# Designing a minibinder against AdhR

A tryptophan on a helix of AdhR, an HTH-type transcriptional regulator from Streptomycetaceae, marked this binding site, with a histidine, several arginines and a hydrophobic patch nearby. All structures and binding effects described here were computed, and none was measured.

Target: MTVMETTSTTSTASADSCAGPPRQPRRPDGQDKYTISEVVTLTGLTAHTLRWYERIGLMPHIDRSHTGQRRYRNRDLDWLDLVGKLRLTGMPVADMVRYAELVREGDHTYAERFDLLKSTRDDVLSRIAELQDTLAVLDRKINFYADAGQALASERAS

Starting binder, 67 residues: MKKLSKKKKKYLLNFLKYFIEFLIAFFEDLNGDGDDGDEEATEEDFIKSFSEFMELNGDELERKVLN

Predicted complex (target, then binder):
């Protein structure tokens, strides 16, 4: 396909056509009804996980067809994208459910949302610090063996 | 101390709560309530779904409760 010299919009818009389009492009707003099977294809999550998300309040109030089958919208897919990112931060499920609650309650909850996300940020920074401490231990071990190897090389040269 | 701390107990209870909800949702799927029509749950479906549950819940449990 054509080499992309274009303005890079956010993420994988048309600029990533050489990697291929998303498996299922977003339908126009107003015509956006997705079955649970289509959402499985788009997200890689199982249908059971999507129902579990609804059950625990992470994604309540999914629209239903007249026969009771779940019908997802673009906004639900956008929400799943955000949930995926929050998952990568290690945010506990209870906190993600609380965050979802706060979002549904409206703008008066912005301060609580801020506190929740800041708490998650602090936890991530703490885990980074733990990894940095572990790296320092590893570096000390590496330096010890490098020094031992140098000492052996010097002994051989003398 | 052999006792679970208050904080560890909270994380364990949250894990159990969400696991119970996971099981309830899975057994509802086995009853075939028509959400996707004829789709039947398989052993493979359970294993994949449980793996996804453990990705969300297991690392925290291990880090906060077991270690």
């Amino acid at each position: 396909m054509t080499v992309m010299e274009t303005t890079s919009t956010t993420s994988t818009a048309s600029a990533d056509s050489c990697a291929g389009p998303p498996r299922q492009p977003r339908r126009p707003d107003g015509q956006d009804k997705y079955t649970i099977s289509e959402v499985v294809t788009l997200t890689g999550l199982t249908a059971h996980t999507l129902r579990w998300y609804e059950r625990i309040g992470l994604m309540p109030h999914i629209d239903r067809s007249h026969t009771g089958q779940r019908r997802y919208r673009n906004r639900d897919l956008d929400w799943l994208d955000l949930v995926g990112k929050l998952r990568l931060t290690g945010m506990p499920v209870a906190d993600m459910v609380r965050y979802a609650e706060l979002v549904r309650e409206g703008d008066h909850t912005y301060a609580e949302r801020f506190d929740l996300l800041k708490s998650t940020r602090d936890d991530v920074l703490s885990r980074i610090a733990e990894l940095q401490d572990t790296l320092a231990v590893l570096d000390r071990k590496i330096n010890f063996y490098a020094d031992a190897g140098q000492a052996l090389a010097s002994e051989r040269a003398s | 101390m052999k006792k679970l701390s208050k904080k560890k107990k909270k994380y364990l209870l949250n894990f159990l709560k969400y696991f119970i909800e996971f099981l309830i949702a899975f057994f509802e799927d086995l009853n075939g309530d028509g959400d996707d029509g004829d789709e039947e749950a398989t052993e493979e479906d359970f294993i994949k779904s449980f793996s996804e549950f453990m990705e969300l819940n297991g690392d925290e449990l291990e880090r906060k409760v077991l270690n």

The binder's first helix lay against target H48, W52 and R55, its acidic loop met target R51 and R70, and its second helix reached from target T46 to P92. Each round mutated the incumbent, the best design so far, and was judged against it.

## Round 1: F26Y

F26Y left predicted binding unchanged. The tyrosine still touched target H48 but lost the first-helix phenylalanine's backbone hydrogen bond to it, while binder D33 gained a salt bridge to target R51.

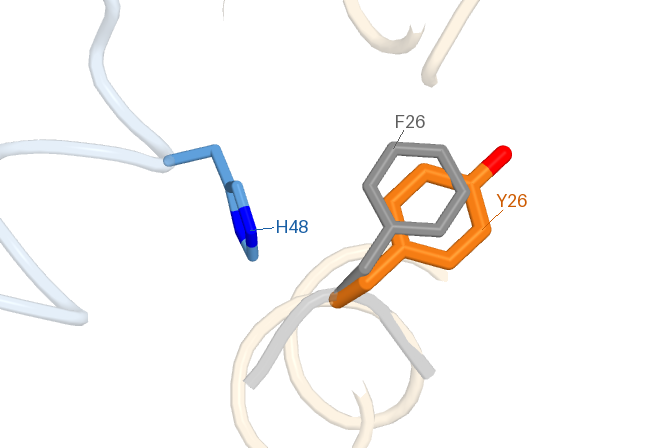
F26Y beside target H48, with the old side chain gray, the new one orange and target residues blue. In every panel, a dashed line is a polar contact in that particular model; only those that persist from model to model count as bonds in the text.

## Round 2: E21M+D29E

With E21M+D29E, predicted affinity held steady. Methionine kept contact with target I56 but gave up the salt bridge to R55. The longer acid at binder position 29 preserved the links to target H48 and R51.

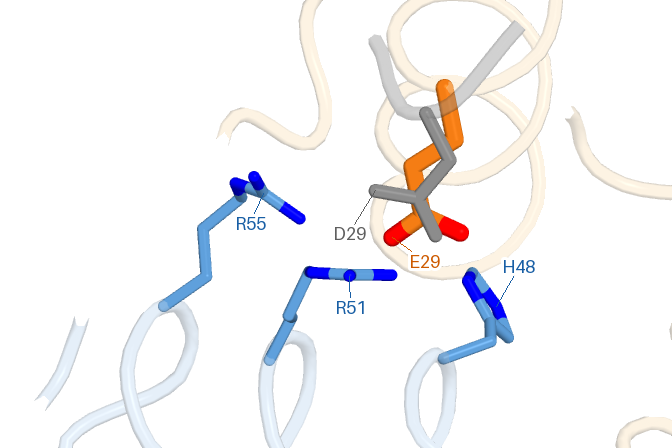
D29E with target H48, R51 and R55.

## Round 3: N14T

N14T made no predicted difference. Both side chains only grazed target A94 from the first helix, so little was at stake.

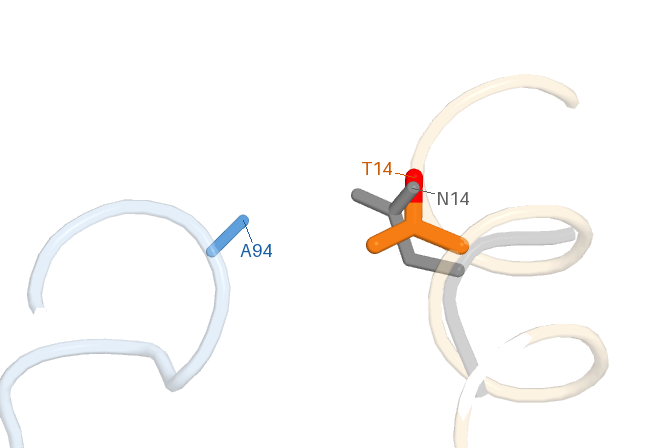
N14T near target A94.

## Round 4: L13F+Y18F

L13F+Y18F was predicted to be neutral. Binder position 13 made no lasting target contact either way. F18 kept the tyrosine's contacts with target W52, I56, V93 and A94 and added V97, suggesting that this greasy patch had little need of the hydroxyl.

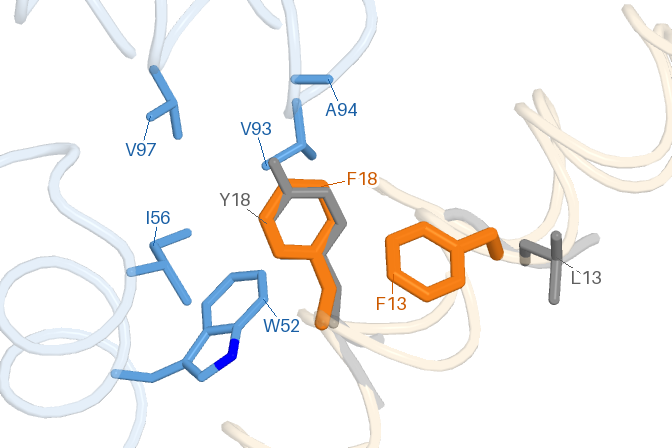
L13F+Y18F with target W52, I56, V93, A94 and V97.

## Round 5: A25I+F53Y

A25I+F53Y brought a large predicted loss. Binder A25 had brushed target H48, W52 and R55, and binder F53, in the second helix, had rested on target W52. The mutant could not be placed reliably, leaving no contacts to apportion blame.

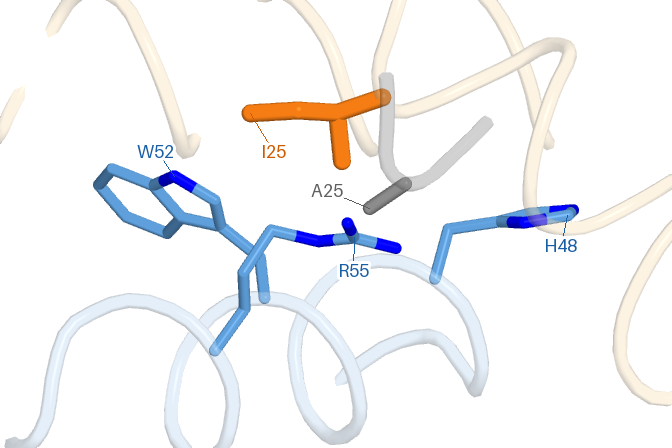
A25I with target H48, W52 and R55.

## Round 6: A25T+E39D

A25T+E39D improved predicted binding. Where alanine had hardly reached, threonine nestled against target H48, R51 and W52 and hydrogen-bonded to R55. Binder loop position 39 stayed clear of the target, so better filling at 25 was the likelier cause, though neither mutation was tested alone. This design became the incumbent.

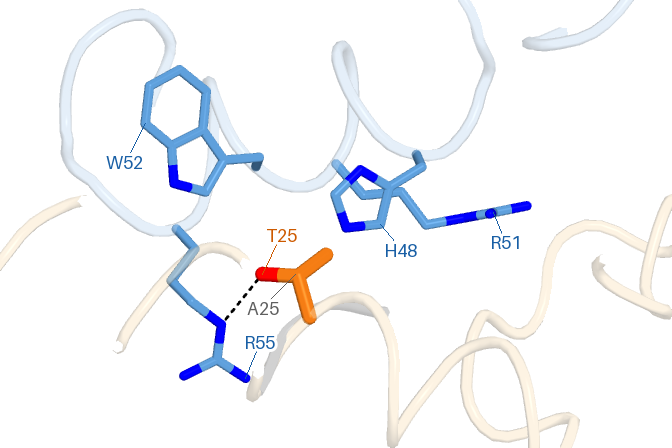
A25T with target H48, R51, W52 and R55.

## Round 7: F53L+E60Y

Predicted affinity was lower with F53L+E60Y. Leucine still touched target W52, and tyrosine still touched target P92. However, binder Y18 lost its packing against target W52, and binder E52 lost target L45 and T49, hinting at a wider disturbance.

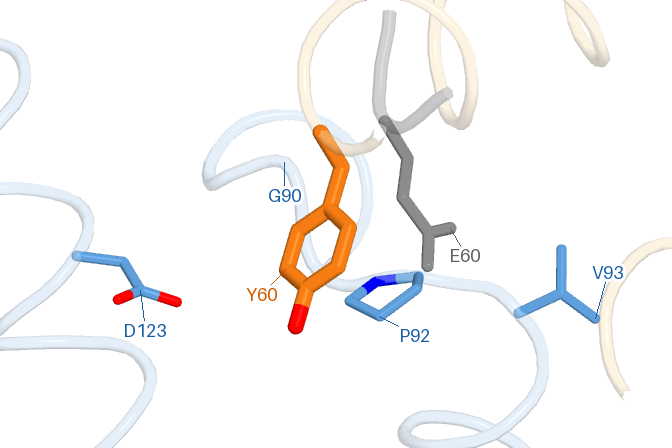
E60Y with target G90, P92, V93 and D123.

## Round 8: E60D

Predicted binding was unchanged by E60D. The shorter acid still met target P92 from the second helix, so its length seemed to matter little.

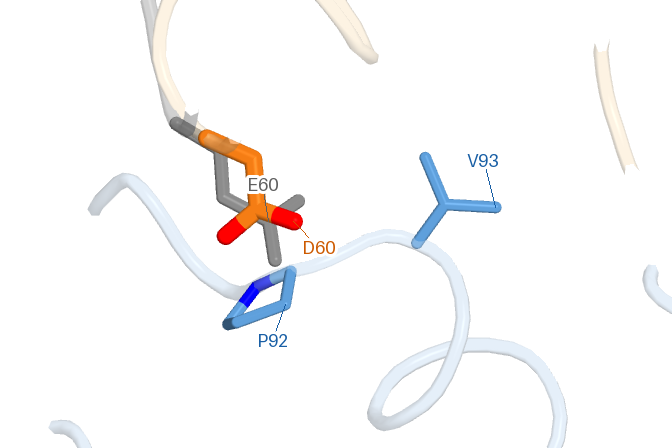
E60D with target P92 and V93.

## Round 9: F26Y

F26Y, now on the A25T+E39D background, was predicted to impair binding. The backbone hydrogen bond to target H48 again vanished, but this time the binder shifted and its Y18 let go of target W52 and I56. A mutation's effect can depend on its neighbours.

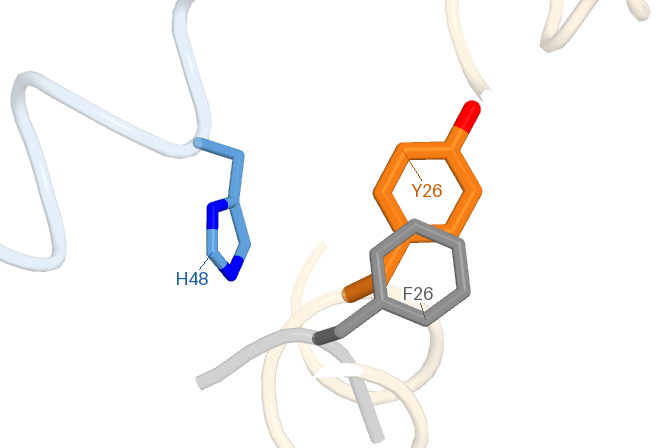
F26Y beside target H48.

## Round 10: F53G

F53G reduced predicted binding. With no side chain, the position lost target W52 altogether. Packing also disappeared between binder Y18 and target W52, and between binder E52 and target L45, as though the ring had supported both helices.

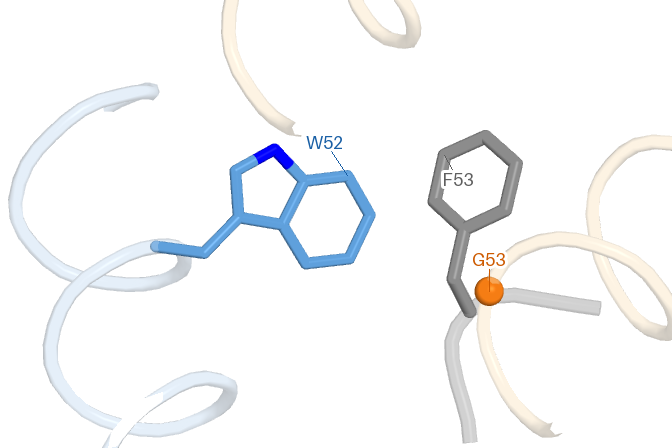
F53G with target W52.

## Round 11: D36T+F53M

D36T+F53M was expected to hurt binding. Binder D36 had touched target I36 and formed salt bridges with R51 and R70, whereas uncharged threonine held no contact. Methionine still reached target W52, but binder Y18 no longer lay against it. Either mutation could have been responsible.

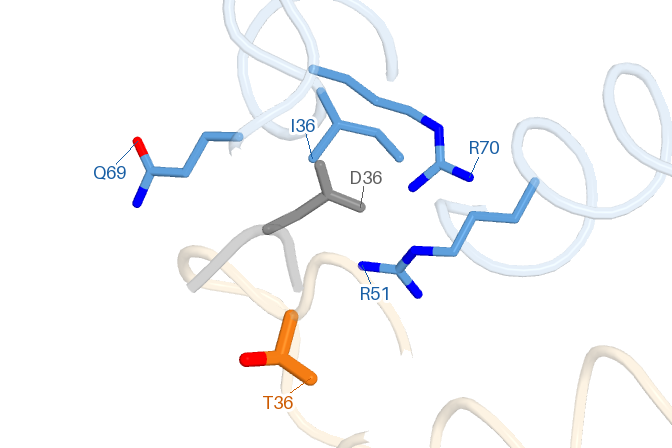
D36T with target I36, R51, Q69 and R70.

## Round 12: E28Y+E52L

E28Y+E52L gave a predicted loss. Tyrosine forfeited the first helix's E28 salt bridge to target R55. In the second helix, leucine touched target T49 and R87 but could not replace the glutamate's hydrogen bond to T49. Both mutations removed polar links, and their costs could not be separated.

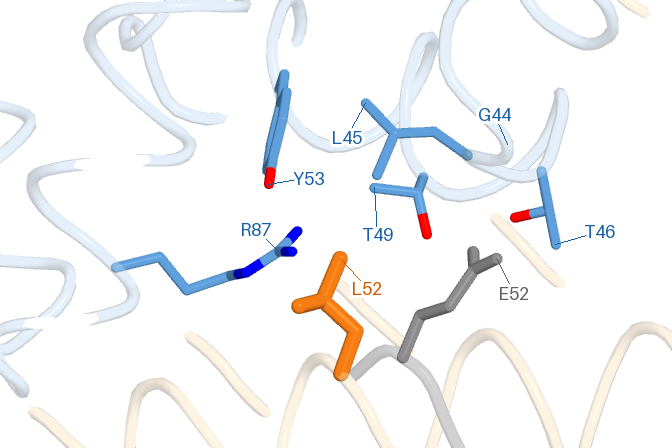
E52L with target G44, L45, T46, T49, Y53 and R87.

## Round 13: S49Q

S49Q sharply lowered predicted affinity. The second-helix serine had hydrogen-bonded to target T46 and tucked against H48. Glutamine instead reached the target's H48 backbone and W52, and the binder shifted, pulling its Y18 off target W52 and I56. The longer side chain probably did not fit the original space.

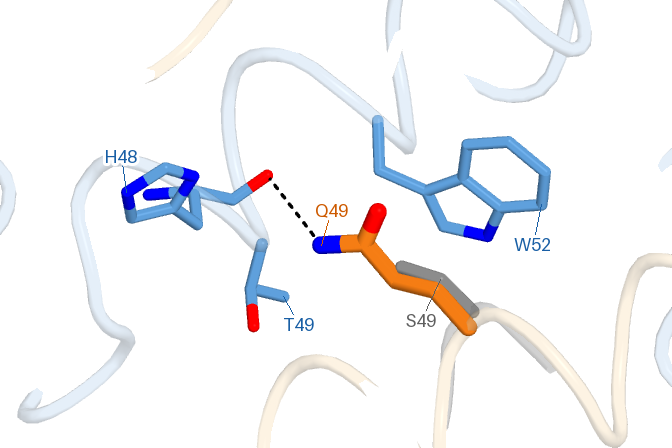
S49Q with target H48, T49 and W52, the old binder laid onto the new pose.

## Round 14: F53I

F53I was predicted to weaken binding. Isoleucine kept contact with target W52, yet binder Y18 and E52 lost the same packing as with glycine. Hydrophobicity alone apparently could not stand in for a flat ring.

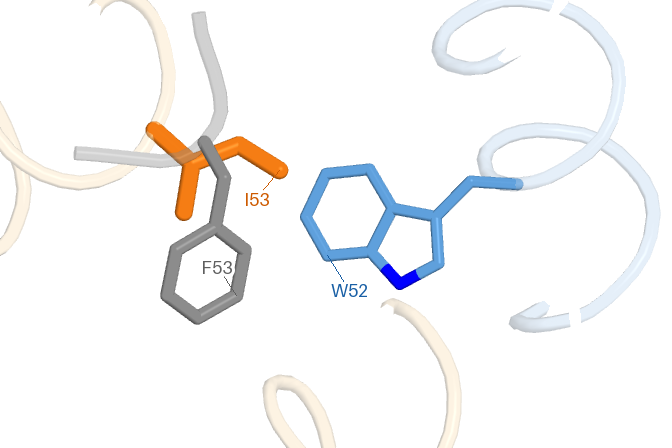
F53I with target W52.

## Round 15: E52Y+F53W

Predicted binding was greatly reduced by E52Y+F53W. Binder Y52 left the glutamate's partners, target L45 and T49, for Y53, I56, R87 and V93, while binder W53 still touched target W52. The whole binder sat differently, perhaps because the original arrangement lacked room for the added bulk.

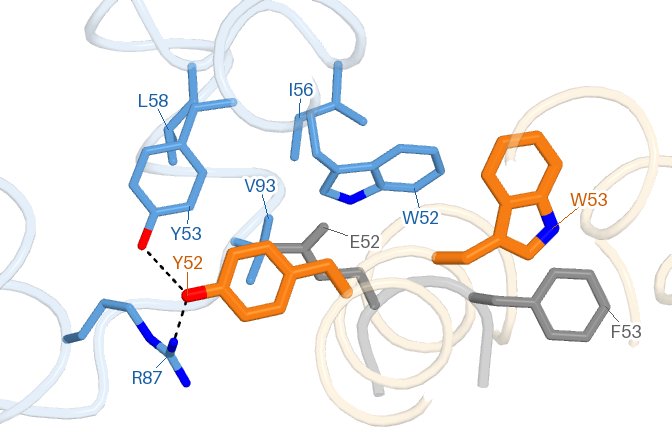
E52Y+F53W with target W52, Y53, I56, L58, R87 and V93, the old binder laid onto the new pose.

## Round 16: N57M

N57M produced a predicted gain. The second-helix asparagine had only skimmed target W52 and V93, whereas methionine settled against V93. A flexible, nonpolar side chain plausibly suited this hydrophobic surface enough to outweigh a lost salt bridge between binder K64 and target D123. N57M joined A25T+E39D in the incumbent.

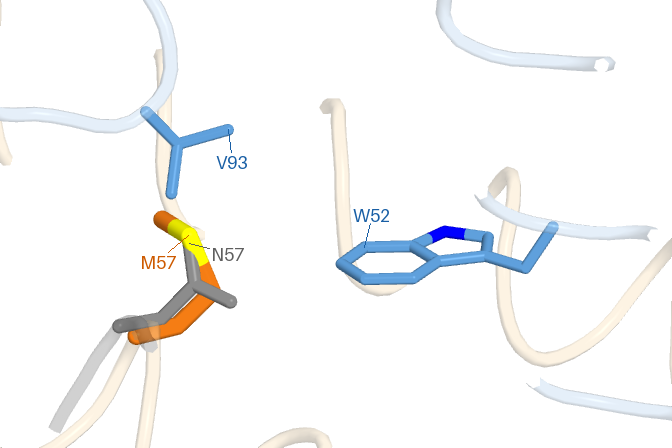
N57M with target W52 and V93.

## Round 17: T25I

T25I neither raised nor lowered predicted affinity. Isoleucine kept threonine's packing with target H48, R51 and W52 and added R55, suggesting that filling this space mattered more than a hydroxyl. It also cast suspicion on F53Y in round 5, although the background differed.

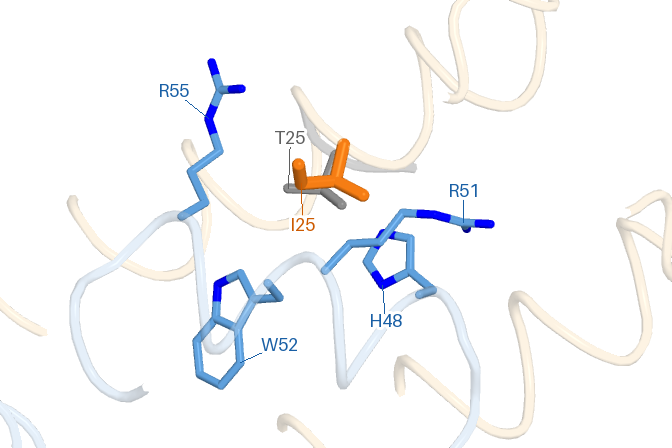
T25I with target H48, R51, W52 and R55.

## Round 18: E21L

E21L had no appreciable effect on predicted binding. Leucine lost the salt bridge to target R55 but still lay against R55 and I56. As with methionine earlier, charge here appeared dispensable.

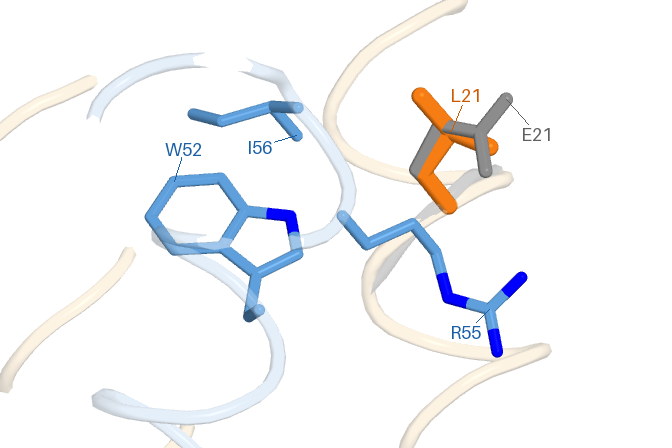
E21L with target W52, R55 and I56.

## Round 19: D35P

D35P left predicted affinity where it was. Proline surrendered a salt bridge to target R64 and only brushed G68 and Q69, and binder G34 lost its backbone hydrogen bond to target R70. These loop contacts seemed to contribute little.

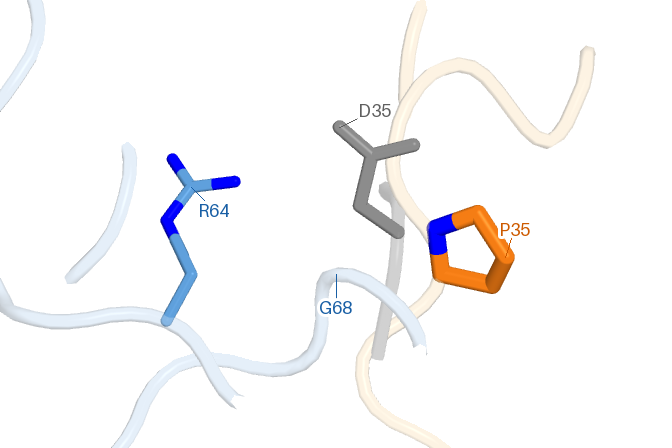
D35P with target R64 and G68.

## The final design

The best design came from round 16 and carried A25T+E39D+N57M. Its predicted binding was much improved over the start, and its interface was modelled with confidence.

Final binder: MKKLSKKKKKYLLNFLKYFIEFLITFFEDLNGDGDDGDDEATEEDFIKSFSEFMELMGDELERKVLN

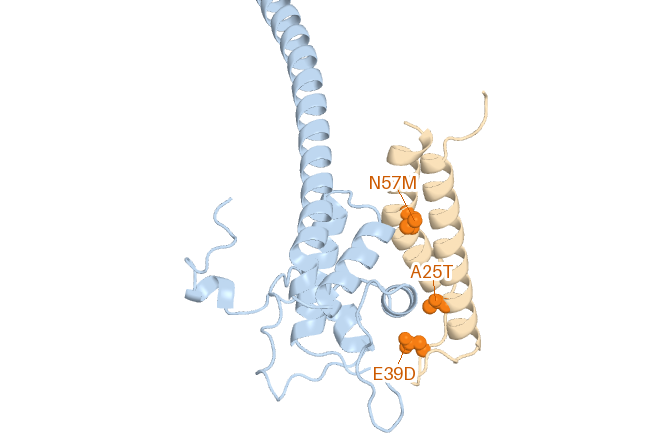
The final complex, with the target pale blue, the binder pale orange and side chains that differ from the start as orange spheres.

## What AdhR wants from a binder

The predictions favored close packing around target H48 and W52, supplied by binder F22, F26 and F53 and by a medium-sized threonine or isoleucine at 25. The hydrophobic patch around target V93 suited an aromatic ring at binder position 18 and methionine at 57.

Near target T46 and T49, they favored the binder's small, hydrogen-bonding S49 and, less certainly, its E52. Binder acids at 28, 29 and 36 complemented target R55, R51 and R70, though none was mutated alone. The charges at binder positions 21 and 35 were expendable.

The main things to avoid were a long side chain at binder position 49, tyrosine at 26 once T25 was present, and replacing F53. Every design without that phenylalanine had lower predicted affinity, whether it was changed alone or with another residue.